# Side-chain replacements in an antibody Fv directed at TIFA

The surface covered by the binder was a group of loops, rich in arginine and lysine, and a neighbouring strand on TRAF-interacting protein with FHA domain-containing protein A (TIFA) from Sauria. The binder was an antibody Fv, composed of VH and VL chains. All structures and binding outcomes described here came from computation, and none from experiment.

Target sequence: MTSFEEAETEETVTCLHMTFYHPCQEDKMMFRCLNFCKREQVRADEMAKFGRDSNVCHYNLMDTRVSRIQFSLQFYRKLNSSEFCFEIKNMSKKTKLIVDQTELGYLNKIDLPWKCIICFGDYQILAEVQEGESVDYFETYLHLAEVPILQERCLPSLQPIPENGISSSLFPSQGKSPTETDENESC

Starting Fv: VH: EVQLVQSGAEVKKPGSSVKVSCKASGGIFRDLSFSWVRQAPGQGLEWMGAIVLINGRTNYAQKFQGRVTITADESTSTAYMELSSLRSEDTAVYYCARYNLEIEEGYYWGQGTLVTVSS VL: NFMLTQPHSVSESPGKTVTISCTRSSGNMGFQDLQWYQQRPGSAPTTVIYEGDFRHSGVPDRFSGSIDSSSNSASLTISGLKTEDEADYYCQSEDLDEFIAVFGGGTKLTVL

Predicted complex (target, then binder):
Amino acid sequence: MTSFEEAETEETVTCLHMTFYHPCQEDKMMFRCLNFCKREQVRADEMAKFGRDSNVCHYNLMDTRVSRIQFSLQFYRKLNSSEFCFEIKNMSKKTKLIVDQTELGYLNKIDLPWKCIICFGDYQILAEVQEGESVDYFETYLHLAEVPILQERCLPSLQPIPENGISSSLFPSQGKSPTETDENESC
Amino acid sequence: EVQLVQSGAEVKKPGSSVKVSCKASGGIFRDLSFSWVRQAPGQGLEWMGAIVLINGRTNYAQKFQGRVTITADESTSTAYMELSSLRSEDTAVYYCARYNLEIEEGYYWGQGTLVTVSS
Amino acid sequence: NFMLTQPHSVSESPGKTVTISCTRSSGNMGFQDLQWYQQRPGSAPTTVIYEGDFRHSGVPDRFSGSIDSSSNSASLTISGLKTEDEADYYCQSEDLDEFIAVFGGGTKLTVL
Repeated sequence: MTSFEEAETEETVTCLHMTFYHPCQEDKMMFRCLNFCKREQVRADEMAKFGRDSNVCHYNLMDTRVSRIQFSLQFYRKLNSSEFCFEIKNMSKKTKLIVDQTELGYLNKIDLPWKCIICFGDYQILAEVQEGESVDYFETYLHLAEVPILQERCLPSLQPIPENGISSSLFPSQGKSPTETDENESC
Repeated sequence: EVQLVQSGAEVKKPGSSVKVSCKASGGIFRDLSFSWVRQAPGQGLEWMGAIVLINGRTNYAQKFQGRVTITADESTSTAYMELSSLRSEDTAVYYCARYNLEIEEGYYWGQGTLVTVSS
Repeated sequence: NFMLTQPHSVSESPGKTVTISCTRSSGNMGFQDLQWYQQRPGSAPTTVIYEGDFRHSGVPDRFSGSIDSSSNSASLTISGLKTEDEADYYCQSEDLDEFIAVFGGGTKLTVL
């Protein structure tokens, strides 16, 4: 083999890095079907789905509190541009999808920022786009966080909440509170 | 608009097989999952298995593994359940139910097919 | 594997409210994997509640579903009972690890 056989320039491939976190991840093992620390190719013309239903979702979250299809990502070329981006769409009727400070209701969608935090329920996903030039596919690279990515999710009270606490409205009724809900117990 | 029409009642002998059909109308067939559920006389609902049409995956209850086969034909928009090696305790009403994997709308049920197994 | 346990029967007078429970034996019961079906005598089942608390098409708003995480149970509540509500009611959930559906044993509702 000669060195000139290695001179071919490989097309750079857009890679979506996703770092997952859930406070109960050790106890509930909801990420057990995700393939961490491995680059995987995804066709650009496919909608990548995230949810509890392993029959339709490319990224399976084994959690009965997650919708069958929770959200989707579509890789596409921007109109009149050579740039690509990811469109995120909330597919859940039950939970809002929060991308940084933007709240998405059912079927609402936006383009992902190149670096953002995606939240739904107690899940946090740090998404980081490593730009490439590929047309037909992109890659994903999944990471598992050991500590919370976002320090101020659901705005829990940092004050003690004794029996005579200041406020009992610290969290939505479906969200977990660090102090008083089932979502804060054994997770 | 959404409708599931099952094949008619059948009388079968022990040791034979039965194949029940379930024709779906309304919606996109490929987006569907079909479940088969049976009900013996005076008993509750018992799940037998399902097929997911987008990927062809089938799942069967352990009790029926090896005797049940669930298939679908997109050209006729019809799902099928075949149960082999019939016994008298297989006498039941067999229901199909369908779920749309792309939208959350719940299950729609067929009218049921009575299968009687007697000698 | 888990089981769904329902009371065998419940009864109540017309105009009153009844609650039918469905308790999961292991693992957490989530809102998004629970269905309720109604089966009148001699008829096929019909969906009343899906995904925990959504009413199926055509179901009156006097039917409602809920989940109680602390007791690991779901409830079907029927207010303003009518004689046509007399039926068998089944809850159903899925086992994510086995990829199967699990039905409760059914509850016979009698409207006296």

Residues were numbered sequentially along each chain, without an antibody numbering scheme; those lacking a VH or VL label belong to the target. In the starting model, VH reached target Lys49, Asn55, Val56, Arg68 and Lys93, while VL covered the stretch from Met62 to Arg68 and placed acidic side chains against Arg32, Arg52, Arg68 and Lys94. Each candidate was compared with its parent, the best design up to that point.

## VL F31E and VL F54L

With VL F31E in CDR-L1 and VL F54L in CDR-L2, the candidate was expected to be a stronger binder, and it became the parent. VL Phe31 had rested against target Lys94, whereas the glutamate formed a salt bridge with target Arg32. VL Leu54 preserved the packing against Lys93 and Lys94.

The pose also shifted. VH Glu104 gained hydrogen bonds to Ser67, Lys93 and Tyr106, while VL Gln32 lost backbone-mediated bonds to Arg52 and Ser67, and VL Asp33 left Thr64. An added acid plausibly suited this basic surface, but neither replacement could be credited alone.

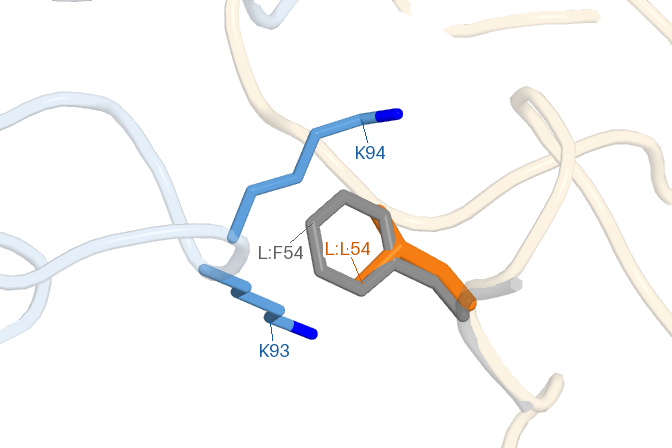
VL F54L beside target Lys93 and Lys94, with the old binder laid onto the new pose and, as in all close-ups, the old side chain gray, the new one orange and target residues blue. The close-ups each come from a single predicted structure, whose polar contacts are dashed; the text counts only contacts that most of the models share.

## VL G30Y and VL Q32D

Pairing VL G30Y with VL Q32D in CDR-L1 was expected to give a much weaker binder, and the parent was retained. The backbone hydrogen bond from VL Gly30 to target Thr64 gave way to a glancing tyrosine contact. VL Gln32 had only brushed Thr64, and the aspartate found no stable partner. VH Glu104 also lost its bond to Ser67. Either replacement could have been responsible.

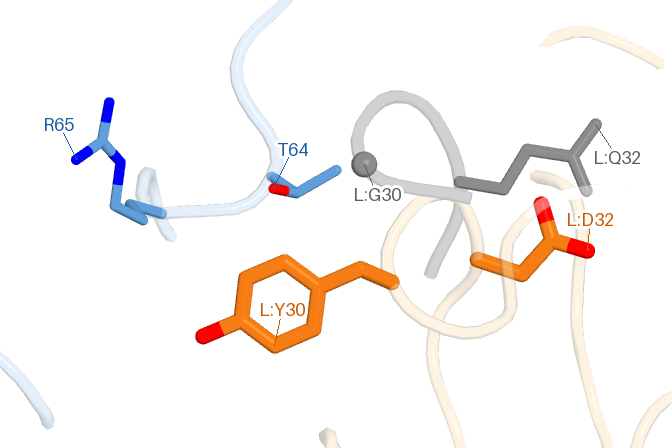
VL Q32D and VL G30Y with target Thr64 and Arg65.

## VH I54V and VH E104I

A weaker binder was expected from VH I54V in CDR-H2 together with VH E104I in CDR-H3, so neither was kept. VH position 54 was peripheral with either side chain. VH Ile104 still bonded through its backbone to target Lys93 and Tyr106, but its hydrocarbon side chain could not reproduce the glutamate's hydrogen bonds to Ser67 and the Lys93 backbone. That loss offered a plausible explanation, although it was not isolated.

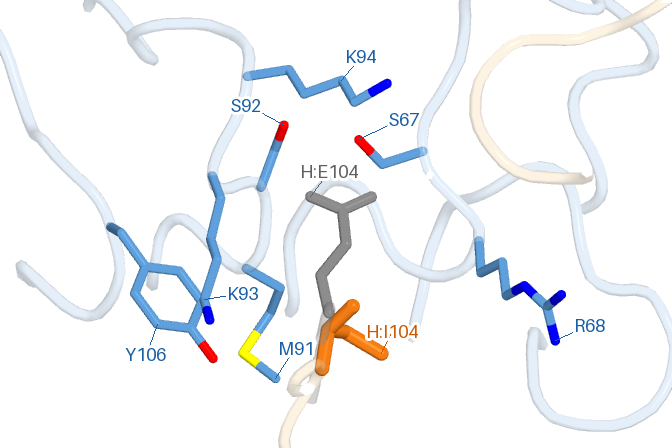
VH E104I among target Ser67, Arg68, Lys93 and Tyr106.

## VL L96H

The CDR-L3 candidate VL L96H was expected to be a far weaker binder and was set aside. Leucine had lain against both target Asp53 and Arg68, but histidine kept only the Asp53 contact. A flat, polar ring may have fitted this space less well than a branched aliphatic group.

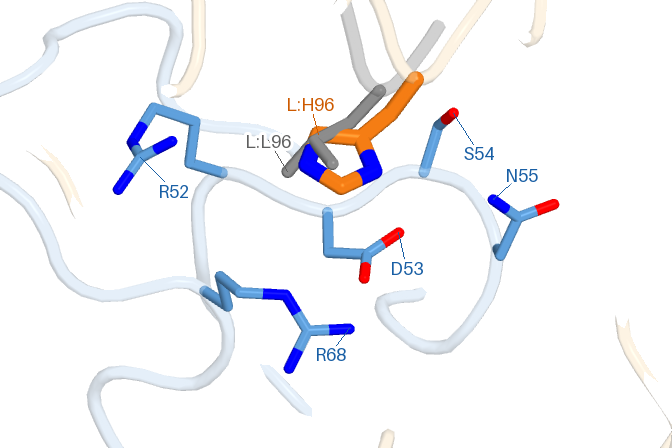
VL L96H near target Arg52, Asp53 and Arg68.

## VL Q35Y

After VL Q35Y in CDR-L1, the Fv was expected to be about as strong a binder as the parent, which stayed in place. Glutamine had scarcely reached target Arg68, whereas tyrosine hydrogen-bonded to it, and the backbone of VL Gln32 gained a bond to Arg52. The contacts did not explain why these additions brought no predicted benefit.

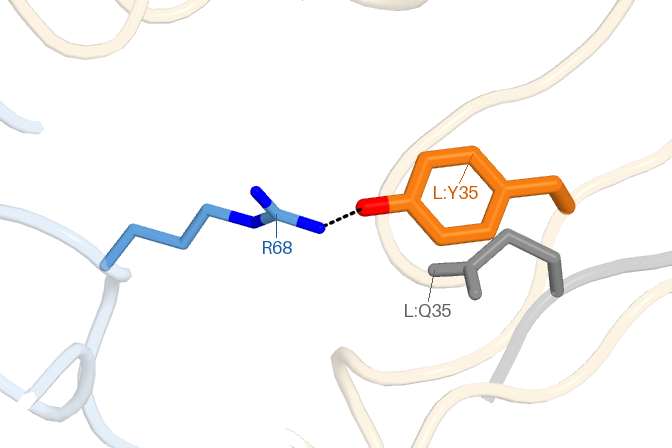
VL Q35Y beside target Arg68.

## VL G30L

VL G30L in CDR-L1 was expected to make the Fv a weaker binder and was not carried forward. The backbone hydrogen bond to target Thor64 survived, so no lost contact accounted for the result. The loop may have depended on glycine's small size or its freedom to adopt unusual backbone angles.

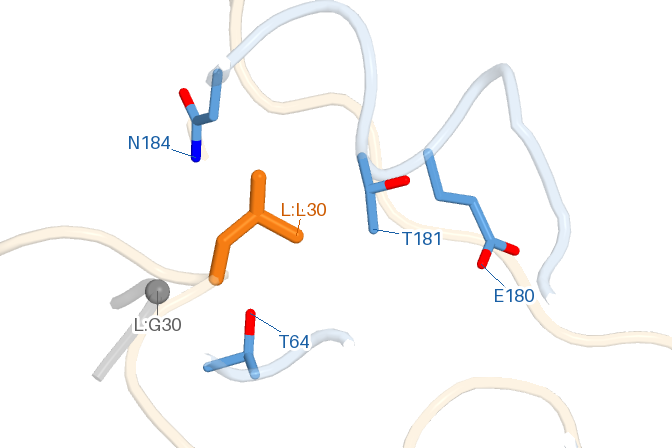
VL G30L with target Thr64, Glu180, Thr181 and Asn184.

## VL D33R

Reversing a CDR-L1 charge through VL D33R was expected to produce a much weaker binder, and the aspartate was kept. In the parent it had formed salt bridges with both target Arg52 and Arg68. The candidate could not be placed reliably on the target, leaving its contacts unknown. Repulsion and crowding from a third arginine were reasonable inferences.

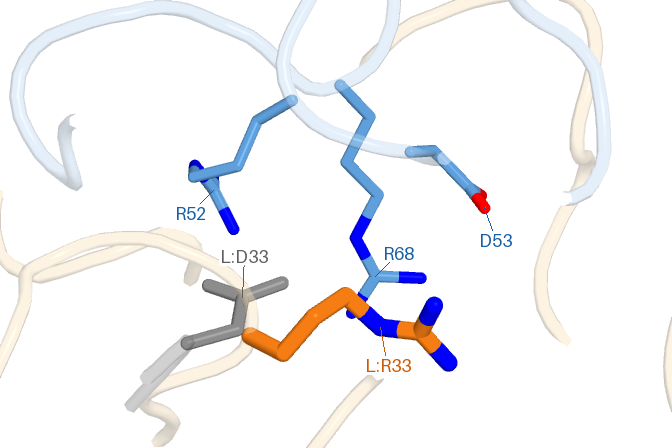
VL D33R near target Arg52, Asp53 and Arg68, with the candidate laid onto the parent's pose.

## VL E94Y

The candidate carrying VL E94Y in CDR-L3 was expected to be a far weaker binder and was dropped. Glutamate had paired with target Arg68, while tyrosine made no lasting contact. The pose moved, rearranging hydrogen bonds around target Ser54 and Asn55 and costing VH Glu104 its side-chain bonds to Ser67 and Lys93. The salt bridge therefore appeared to help orient the whole Fv.

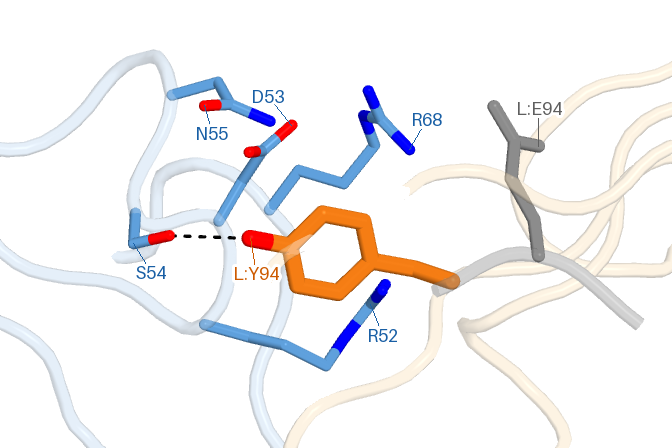
VL E94Y with target Arg52, Ser54, Asn55 and Arg68.

## VL L96Q

A much weaker binder was expected from VL L96Q, leaving the parent unchanged. Glutamine leaned against target Arg52 and gave up leucine's packing with Asp53 and Arg68. Together with the histidine result, this suggested that the position preferred a nonpolar side chain despite its charged neighbours, whose methylene groups also offer packing surface.

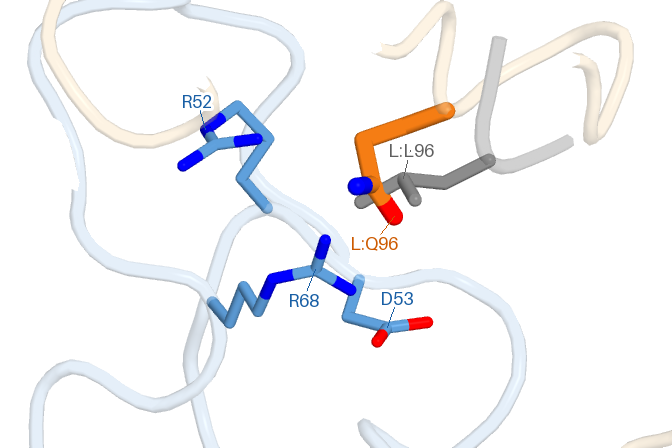
VL L96Q beside target Arg52, Asp53 and Arg68.

## VH E104T and VL D53G

Combining VH E104T in CDR-H3 with VL D53G in CDR-L2 was expected to yield a weaker binder, and both were discarded. Threonine kept the backbone bonds to target Lys93 and Tyr106, packed against Tyr106 and bonded to the Met91 backbone, but the glutamate's side-chain bonds were gone. Glycine removed the salt bridge from VL Asp53 to Lys94, which paired with VL Glu31 instead. The new contacts apparently did not offset the loss of two acids, whose separate contributions remained unresolved.

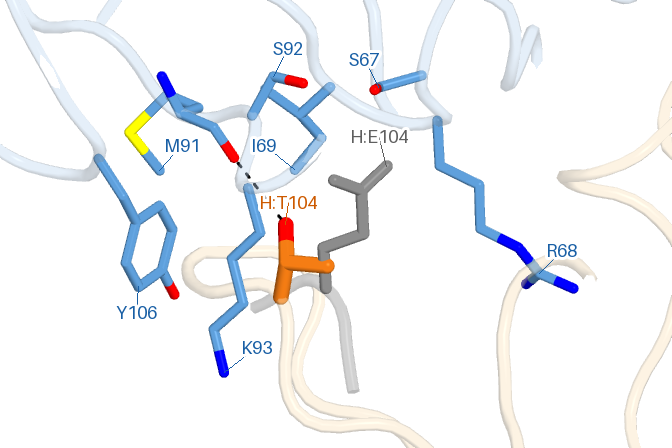
VH E104T among target Ser67, Met91, Lys93 and Tyr106.

## VL G30Q

With VL G30Q, the Fv was expected to be a weaker binder, so glycine remained. Packing against target Thr64 replaced the backbone hydrogen bond, while VL Glu31 gained a salt bridge to Lys94 and VL Gln32 settled against Arg52. Since leucine had kept the bond and still fared worse, a preference for glycine itself best fitted the replacements at this position.

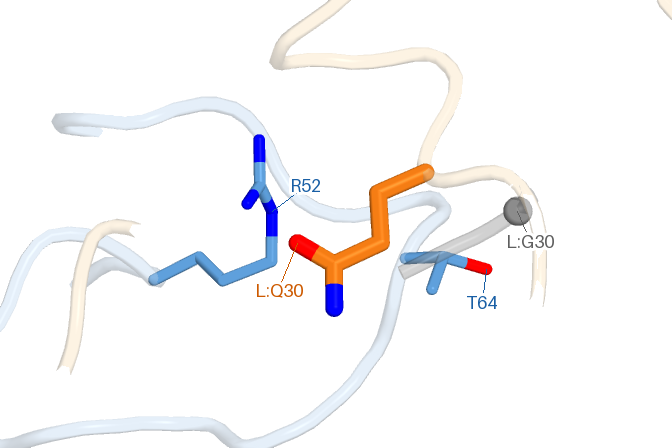
VL G30Q near target Arg52 and Thr64, with the old binder laid onto the new pose.

## VH V52I

The CDR-H2 candidate VH V52I was expected to be a stronger binder and was adopted as the parent. Valine had only grazed target Asn55, whereas isoleucine packed against it. The extra carbon probably closed a small gap while preserving the branched shape of the side chain.

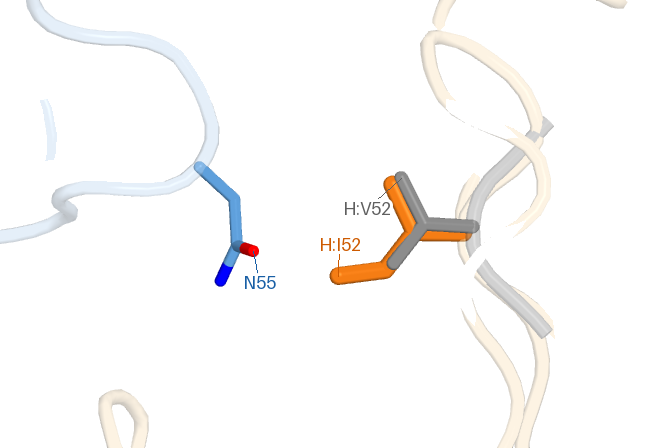
VH V52I beside target Asn55.

## VL Q35A and VL L96Y

Together, VL Q35A and VL L96Y were expected to make a weaker binder, and neither was retained. Alanine gave up a marginal contact with target Arg68. Tyrosine kept leucine's packing against Asp53 and Arg68 and its backbone bond to Asn55, and also reached Arg52. Elsewhere, VL Glu31 and VL Glu51 gained polar contacts. These changes did not explain the outcome, which could not be assigned to either replacement.

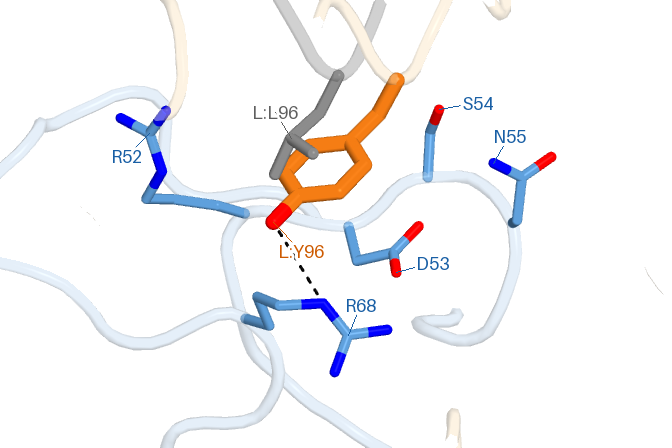
VL L96Y with target Arg52, Asp53, Asn55 and Arg68.

## VH E105F

VH E105F in CDR-H3 was expected to give a far weaker binder and was not kept. Glutamate had made only faint contact with target Lys93; phenylalanine lay against Ile69 in a shifted pose. VH Asp31 took over the Lys49 salt bridge from VH Glu102, and VH Glu104 lost bonds to Ser67 and Lys93. The ring seemed to gain its hydrophobic contact at the expense of the surrounding loop.

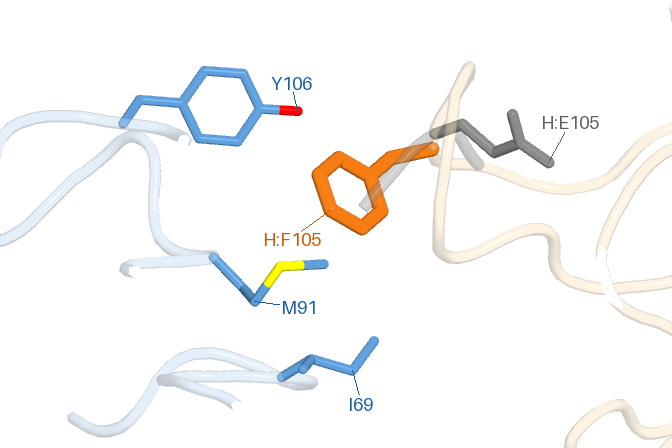
VH E105F near target Ile69, Met91 and Tyr106, with the old binder laid onto the new pose.

## VH Y99W and VH E102M

From the CDR-H3 pair VH Y99W and VH E102M, a stronger binder was expected, and this candidate became the parent. Tryptophan, like tyrosine, rested against target Arg68, while methionine exchanged the salt bridge with Lys49 for packing against it. VL Glu31 also gained contact with Arg65. A broader aromatic face may have covered the arginine better, and methionine may have suited the lysine's aliphatic stem, but the two effects were not separated.

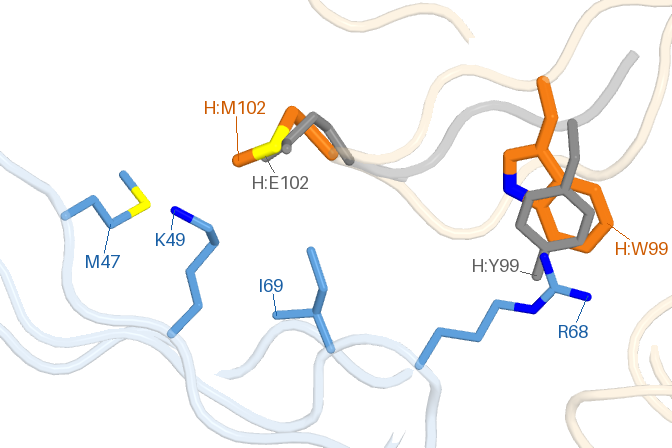
VH E102M and VH Y99W with target Met47, Lys49, Arg68 and Ile69.

## VH W99A

Truncation by VH W99A was expected to leave a weaker binder, so tryptophan stayed. Alanine no longer reached target Arg68. VH Asn55 and VL Gln32 gained hydrogen bonds, but VL Glu31 lost its links to Thr64 and Lys94. The result supported a role for a large ring here, without establishing that tryptophan surpassed tyrosine.

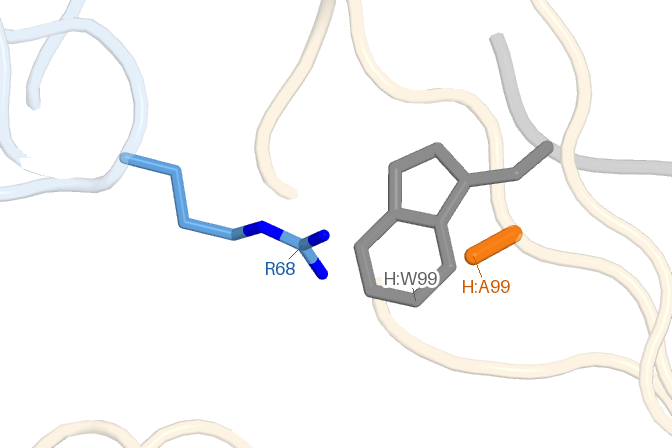
VH W99A beside target Arg68.

## VH V52I, Y99W and E102M with VL F31E and F54L

The best design overall carried these five replacements. It was expected to be a much stronger binder than the starting Fv, and its interface was modelled with confidence.

Final Fv: VH: EVQLVQSGAEVKKPGSSVKVSCKASGGIFRDLSFSWVRQAPGQGLEWMGAIILINGRTNYAQKFQGRVTITADESTSTAYMELSSLRSEDTAVYYCARWNLMIEEGYYWGQGTLVTVSS VL: NFMLTQPHSVSESPGKTVTISCTRSSGNMGEQDLQWYQQRPGSAPTTVIYEGDLRHSGVPDRFSGSIDSSSNSASLTISGLKTEDEADYYCQSEDLDEFIAVFGGGTKLTVL

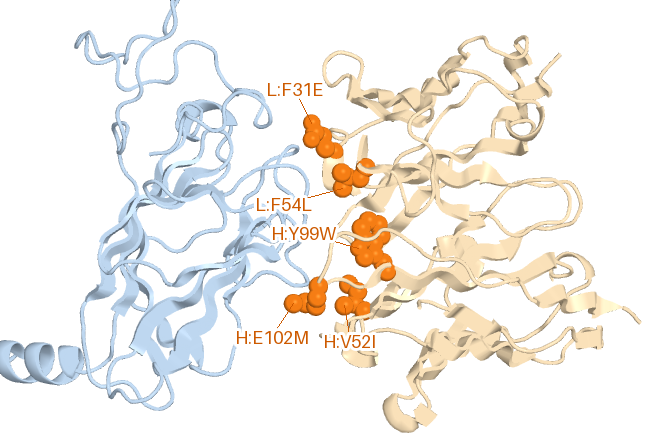
The final complex, with the target pale blue, the binder pale orange and side chains that differ from the start as orange spheres.

The predictions favored a binder that met the target's basic loops with both acids and packing. Target Arg68 was central, forming salt bridges with VL Glu51 and VL Glu94 and lying against aromatic VH Trp99 and aliphatic VL Leu96. Around it, VL Asp97 paired with Arg52, VL Glu31 and VL Asp53 paired with Lys94, and VH Glu104 hydrogen-bonded to Ser67, Lys93 and Tyr106. Nonpolar side chains completed the interface, with VH Ile52 against Asn55, VH Met102 against Lys49 and VL Leu54 along Lys93 and Lys94.

The predictions disfavored a positive charge in place of VL Asp33, tyrosine in place of VL Glu94, polar substitutes for VL Leu96, larger residues at VL Gly30, loss of the ring at VH Trp99 and phenylalanine at VH Glu105. Less directly, they also argued against replacing VH Glu104. Overall, they favored modest improvements in fit that preserved the acids facing Arg52 and Arg68, and extra contacts alone were no assurance of a gain.